Researcher: The target is an acylphosphatase from Kurthia, possibly one domain of the protein, with this sequence: MGRLSKWRDDYIVWHANRAQLPPYFEGEHCTQKIRFSGRVQNVGFRLELATLAKRLPLTGTVYNLENGDVEAILQGPSTAIHYVIAHMHQLKRAKVKKITSYELSPIAATKFDITPS

The starting binder is a 124-residue nanobody: QVQLVESGGGLVQAGGSLRLSCAASERTASILTMGWFRQAPGKEREFVAAITWFGGDTDYADSVKGRFTISRDNNKNTISLQMNSLKPEDTAVYYCAASNILGLGLLEDEYTHWGQGTQVTVSS

Here is the predicted structure of the unmutated complex.
């Protein structure tokens, strides 16, 4: 593991951790599959999303798709899910061109992880 | 199933104003863009305005720019269309629509939910 790779990851984690979170997360608990399209791979997108989601009452996963998209499954209060979507939409080192959301049935996840895809 | 309900239509004189509202019957986290379309008698349905649920980005048809303003109230799952300086050519049935895609410039068939419409009539 190279020192430049660690410094990049440390920056991404630092950036995600400086986000100011809402004091409360309300709304219906739901599960959403969110697809992010654009320049979203190889820019620390998954690590940013996962770092942010772990600070929130969310479970699920985030992974790359072969077509260049990033997909996340987010389960928890709808306001927390929407906060993640808004944060990732504004991420300057990525270029998010399109976001699509699909409702899913509840999943058994108890934490938030990055998974390969 | 999400139902969209428009209100605020009616009869108004040219130069007047109306405010349309559209409420979702239930909140669904997958609705990311909402907008307004209209259809005049004998014409195809046309785009009027759209707003993204996050970021609040808006887009307008050229024929209504500067006269119409779309807005949203996230707490009430409601969007509104403020229509000022109304002209007889604005006479149409106005439809609320919603999409699970966050973006502007969506095609009409990318809107997944539609209201029943509300009549706006602008007399000369």
């Amino acid at each position: 593991m190279g020192r430049l790779s660690k410094w990049r990851d440390d920056y991404i984690v630092w950036h995600a951790n400086r986000a100011q979170l809402p004091p409360y997360f309300e709304g219906e608990h739901c599960t959403q599959k969110i697809r992010f399209s654009g320049r979203v791979q190889n820019v620390g997108f998954r690590l940013e999303l996962a770092t942010l989601a772990k600070r929130l009452p969310l479970t699920g996963t985030v992974y790359n798709l072969e077509n260049g998209d990033v997909e996340a499954i987010l389960q928890g209060p709808s306001t927390a899910i929407h906060y993640v979507i808004a944060h990732m939409h504004q991420l300057k080192r990525a270029k998010v061109k399109k976001i699509t959301s699909y409702e899913l049935s509840p999943i058994a996840a108890t934490k938030f992880d990055i998974t390969p895809s | 199933q999400v139902q969209l309900v428009e209100s605020g239509g009616g009869l108004v004189q040219a130069g007047g104003s109306l405010r349309l509202s559209c409420a979702a019957s239930e909140r669904t986290a997958s609705i990311l863009t909402m907008g307004w379309f209209r259809q005049a008698p004998g014409k195809e349905r046309e785009f009027v305005a759209a707003i993204t649920w996050f970021g609040g980005d808006t887009d307008y048809a050229d024929s209504v720019k500067g006269r119409f303003t779309i807005s949203r109230d996230n707490n009430k799952n409601t969007i509104s269309l403020q229509m000022n300086s109304l002209k007889p050519e604005d006479t149409a049935v106005y439809y609320c629509a919603a999409s699970n895609i966050l973006g502007l410039g969506l095609l009409e068939d990318e809107y997944t939910h539609w209201g029943q419409g509300t009549q706006v009539t602008v007399s000369s």

Where does it sit?

Modeller: It lies across a target strand, from K98 to S101, and a helix bearing H82, I85 and H89. The binder's CDR3 runs along the strand through N100, I101 and L102. Its CDR1 contributes A29 and L32, and its CDR2 puts F54 against the helix. Numbering is sequential along each chain, with no antibody scheme. Nothing here is measured in a lab: the structures and the effect of every mutation are computed predictions.

Researcher: What does N100R do in the binder's CDR3?

Modeller: Predicted binding is reduced. The binder's N100 holds target S101 in two ways, with a hydrogen bond between the backbones and another from its side chain to the S101 backbone. Arginine keeps the first, loses the second and leans against target Y102. The short amide probably fits the strand edge in a way the long arginine cannot. The starting design remains the running best.

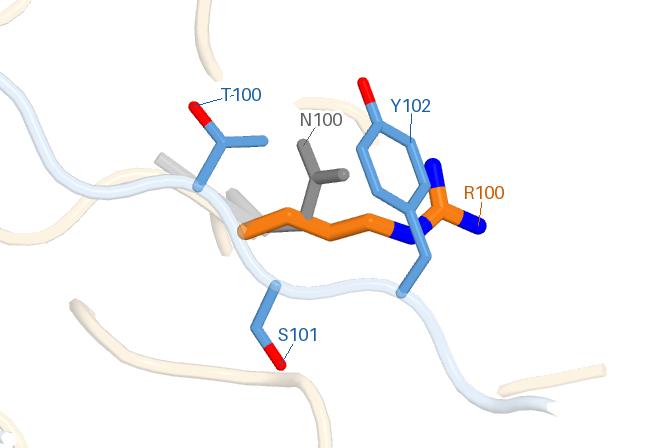
N100R beside target T100, S101 and Y102, with the old side chain gray, the new one orange and target residues blue. Here and below, any dashes link polar atoms that lie close in one sampled model; only those that persist from model to model count as bonds in the text.

Researcher: And S30N, in CDR1?

Modeller: Predicted binding is essentially unchanged. The binder's serine only grazes target Q32, S101 and E103, while asparagine rests more fully against S101. Exchanging one small polar side chain for another brings no evident gain, and the mutation is not kept.

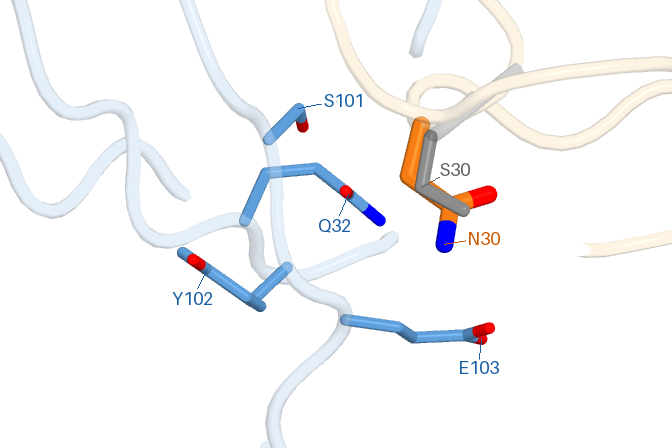
S30N with target Q32, S101, Y102 and E103.

Researcher: How about A29G, next door?

Modeller: The model rates this variant about as likely to bind as the running best. The binder's A29 nestles against target Q32 and H82, and its backbone hydrogen-bonds to H82. Glycine gives up the packing but keeps that bond and adds one to Q32. The methyl group seems dispensable, perhaps because the backbone does much of the work. Alanine stays.

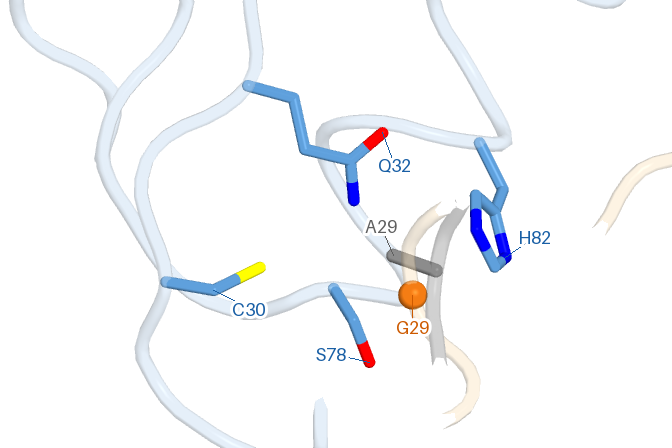
A29G with target C30, Q32, S78 and H82.

Researcher: What happens with L32V+L102K, one in CDR1 and one in CDR3?

Modeller: Predicted affinity falls sharply, and the model no longer places the binder with confidence. In the running best, both leucines lie against target I99, with L32 also reaching target S101 and L102 reaching H89. Valine shortens one side chain, and lysine brings a charge to a hydrophobic contact. Either could be harmful, and this variant cannot separate them. Both are dropped.

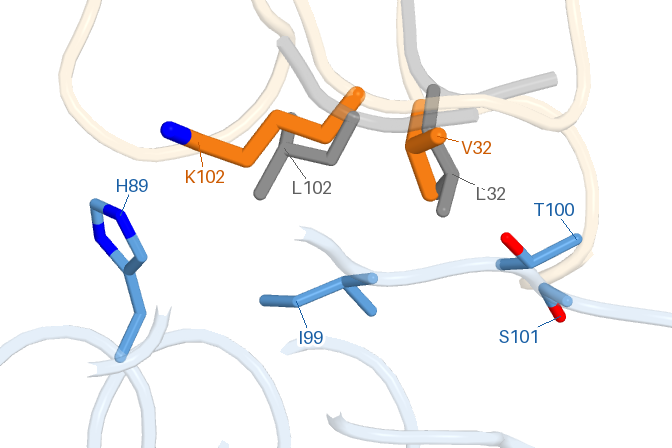
L32V+L102K with target H89, I99, T100 and S101.

Researcher: What about I101F in CDR3?

Modeller: The binder becomes far less likely to bind, by the model. Its I101 sits against target K98 and T100, whose side chains offer nonpolar surface despite their polar groups. With phenylalanine there is no reliable complex to inspect. My inference is that a broad, rigid ring does not fit where the compact isoleucine does, so isoleucine is retained.

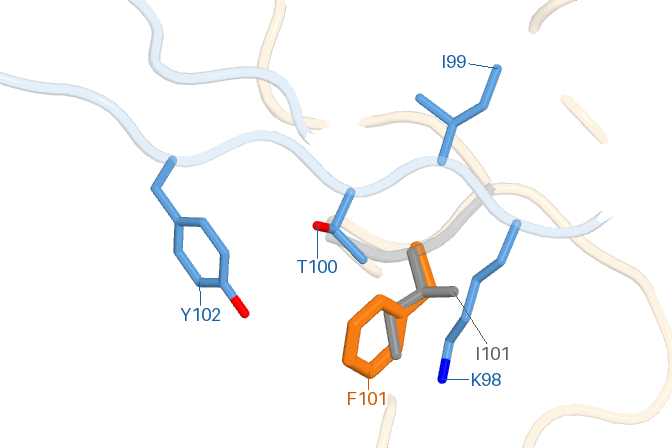
I101F with target K98, I99, T100 and Y102.

Researcher: And L32F+F54T, across CDR1 and CDR2?

Modeller: Predicted binding is greatly reduced, leaving no trustworthy arrangement of the two proteins. The variant enlarges the binder's L32, which meets target I99 and S101, and removes the ring that covers target H82 and I85. Crowding at the strand or lost cover on the helix could be responsible. Neither mutation is carried forward.

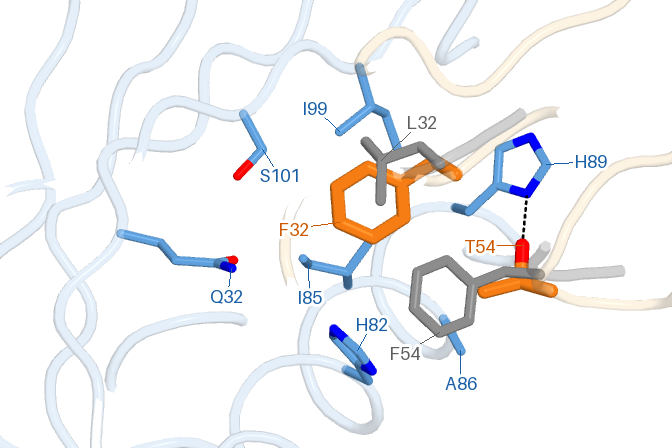
L32F+F54T with target Q32, H82, I85, A86, H89, I99 and S101.

Researcher: How does N100E+L102F fare in CDR3?

Modeller: Predicted affinity drops steeply, and the binder's position becomes uncertain. In the running best, these two residues form the backbone hydrogen bonds to target S101 and I99. Glutamate cannot donate a side-chain hydrogen bond as asparagine can, and phenylalanine may be too bulky between target H89 and I99. Their separate effects are unknown, and the running best stands.

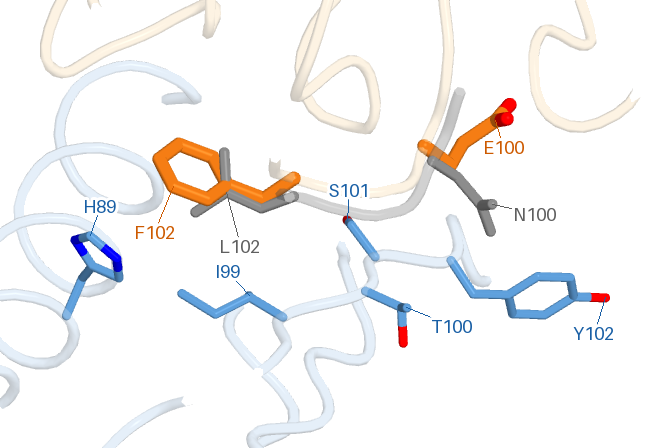
N100E+L102F with target H89, I99, T100, S101 and Y102.

Researcher: What comes of A29R+E110N, in CDR1 and CDR3?

Modeller: This variant is less likely to bind, by the model. The binder's R29 forms salt bridges with target E28 and E103, touches C30, and hydrogen-bonds through its backbone to Q32 and H82. Meanwhile, binder position 110 loses its faint contact with target K98, along with its negative charge. Exposed salt bridges often gain little because their charges are already well solvated, but I cannot assign the loss to either mutation. The pair is discarded.

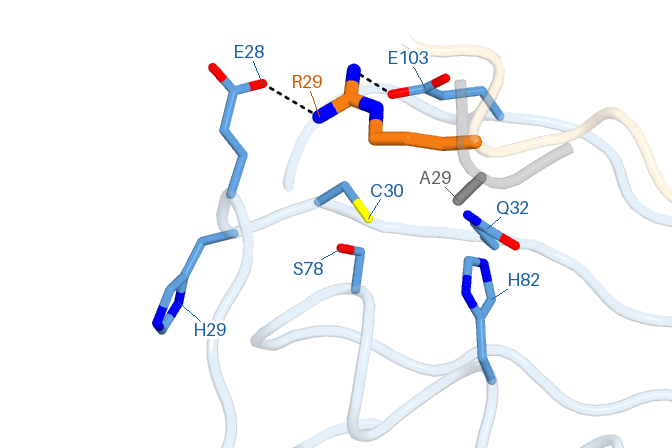
A29R with target E28, H29, C30, Q32, S78, H82 and E103.

Researcher: What does F54S do in CDR2?

Modeller: Predicted binding stays about level. The binder's ring leaves target H82 and I85, and the serine instead sits by A86 and H89, hydrogen-bonding to H89. The neighbouring binder residue W53 now lies against H82. The loop appears to compensate by finding another fit on the helix, so a ring at 54 is not essential. With no gain, F54 stays.

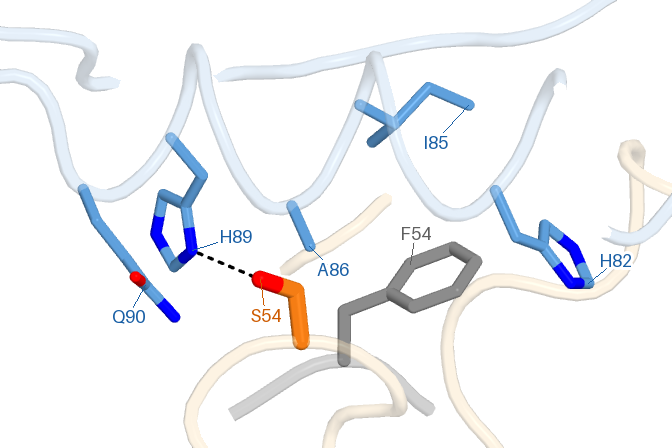
F54S with target H82, I85, A86, H89 and Q90.

Researcher: And S30G in CDR1?

Modeller: Predicted binding is improved, making this the new running best. Glycine still skims target Q32 and S101 but no longer touches E103, and the binder's L32 gains a contact with target T100. Since serine and asparagine perform alike here, the benefit may come from having no side chain, which could free the loop to settle against the strand.

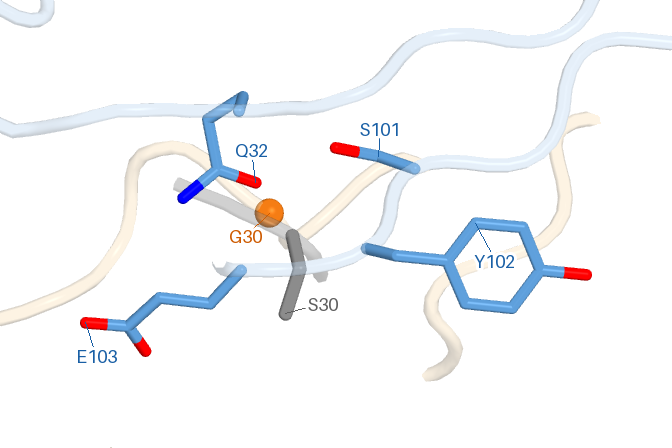
S30G with target Q32, S101, Y102 and E103.

Researcher: On that background, what about L102V in CDR3?

Modeller: Predicted affinity falls a long way. Valine keeps both the backbone hydrogen bond and the packing with target I99, but it loses H89. The binder's L32 also loses its contact with target T100. Valine is shorter and branches closer to the backbone, so leucine's reach and shape seem to matter beyond simple hydrophobicity. That would also fit the failed pairs containing lysine or phenylalanine here. Leucine is kept.

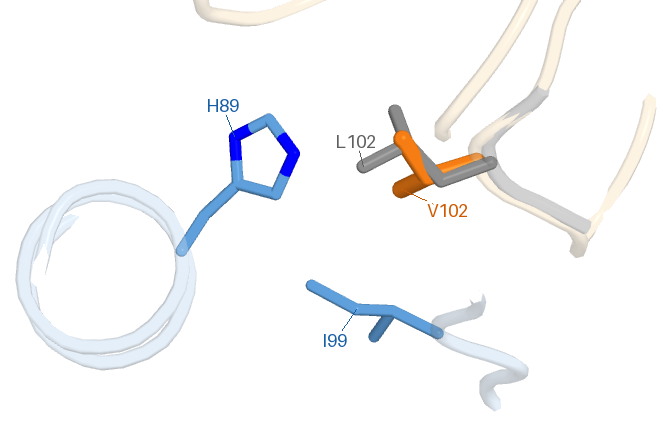
L102V with target H89 and I99.

Researcher: How does F54Y do in CDR2?

Modeller: By the model, it is less likely to bind. In the running best, the binder's F54 lies on target H82, I85 and A86. Tyrosine keeps all of these, adds H89 and hydrogen-bonds to H82. Those contacts do not explain the decline, and they show that an extra hydrogen bond is no guarantee of a better design. The mutation is set aside.

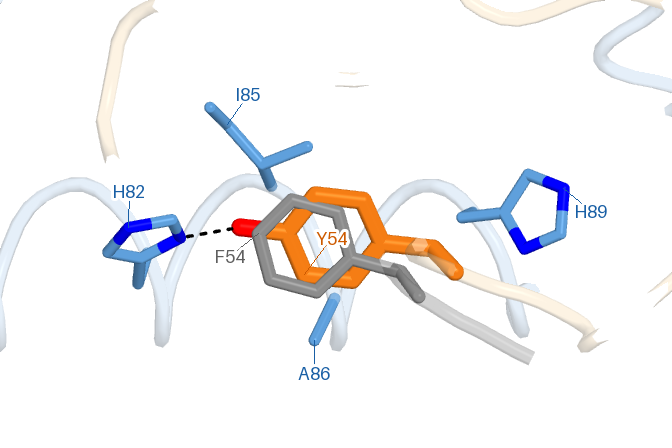
F54Y with target H82, I85, A86 and H89.

Researcher: What about L107T, further along CDR3?

Modeller: Predicted affinity rises, and T107 joins G30 in the running best. Neither leucine nor threonine at this binder position makes a lasting contact with the target, so the interface offers no direct explanation. A smaller, more polar residue might favor a useful shape of CDR3, but that is conjecture.

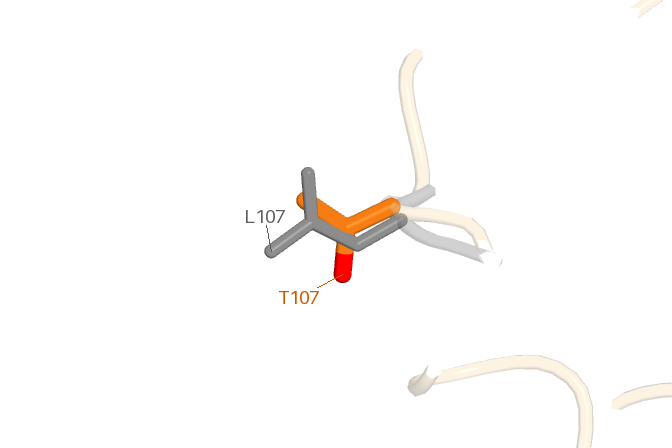
L107T, with no target residue close enough to be drawn.

Researcher: And G30S, restoring the serine in CDR1?

Modeller: Predicted binding is reduced. The binder's serine regains its glancing contact with target E103, alongside those with Q32 and S101. These contacts say little about the cause, but the reversal agrees with the earlier result: glycine is preferred with either leucine or threonine at binder position 107. G30 remains.

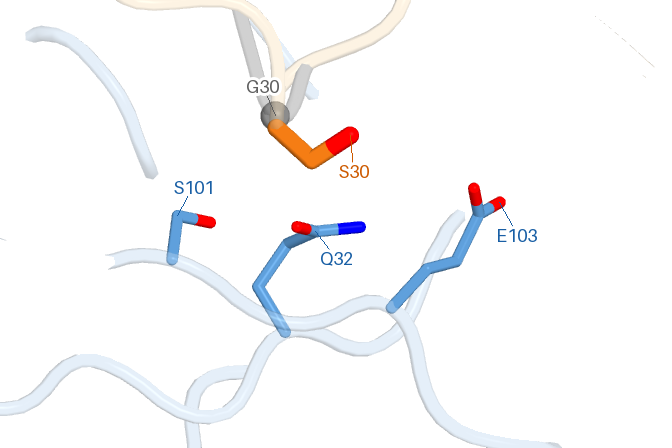
G30S with target Q32, S101 and E103.

Researcher: What does G55I+L104S do, in CDR2 and CDR3?

Modeller: The variant is more likely to bind, by the model, and becomes the running best. Neither binder position previously has a stable contact with the target. Now I55 lies against target A86 and H89, and S104 brushes K97. The binder's A29 also shifts its packing from target Q32 to E28. Extra hydrophobic cover on the helix is a plausible cause, as is trading a leucine with no target partner for a polar residue. The credit belongs to the pair.

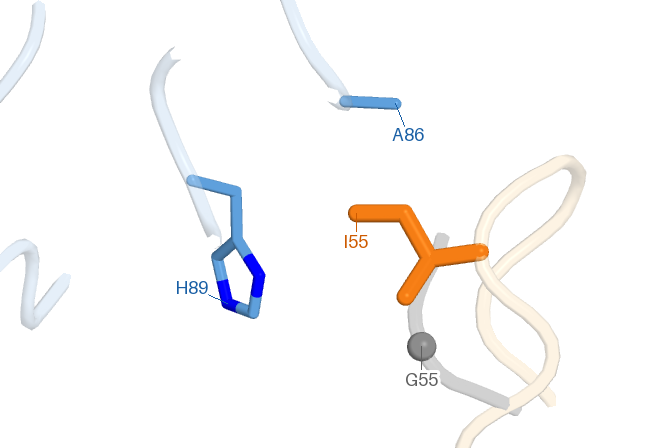
G55I with target A86 and H89.

Researcher: Which design is best overall?

Modeller: The one carrying S30G+G55I+L104S+L107T. Its predicted binding is greatly improved over the start, and its interface is modelled with confidence. Its sequence is: QVQLVESGGGLVQAGGSLRLSCAASERTAGILTMGWFRQAPGKEREFVAAITWFIGDTDYADSVKGRFTISRDNNKNTISLQMNSLKPEDTAVYYCAASNILGSGLTEDEYTHWGQGTQVTVSS

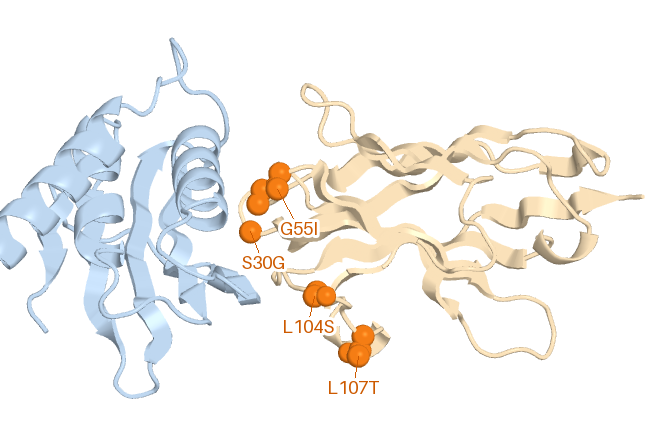
The whole final complex, with the target pale blue, the binder pale orange and the side chains that differ from the start as orange spheres.

Researcher: So what does this target want from a binder?

Modeller: The predictions favor a CDR3 that pairs backbone to backbone with the target strand at I99 and S101. That stretch of the binder does best with asparagine at 100 for its additional hydrogen bond, isoleucine at 101 against target K98, and leucine at 102 against target I99. The binder's L32 covers the same strand, although its mutations appear only in pairs, so the case for leucine there is weaker.

Around that core, the predictions favor a small residue at binder position 29, whose backbone bonds to target H82, and glycine at 30. The binder's R27 forms a salt bridge with target E103 in the final model, but no variant tests it. On the helix, the best design puts F54 against target H82 and I55 against A86 and H89, with serine also tolerated at 54 in the starting background. It has small polar residues at binder positions 104 and 107, with S104 supported only together with I55.

The changes to avoid in the binder are arginine at 100, phenylalanine at 101, valine at 102 and tyrosine at 54. More generally, the predictions favor preserving the close fit along the strand over adding bulk or charge to gain contacts.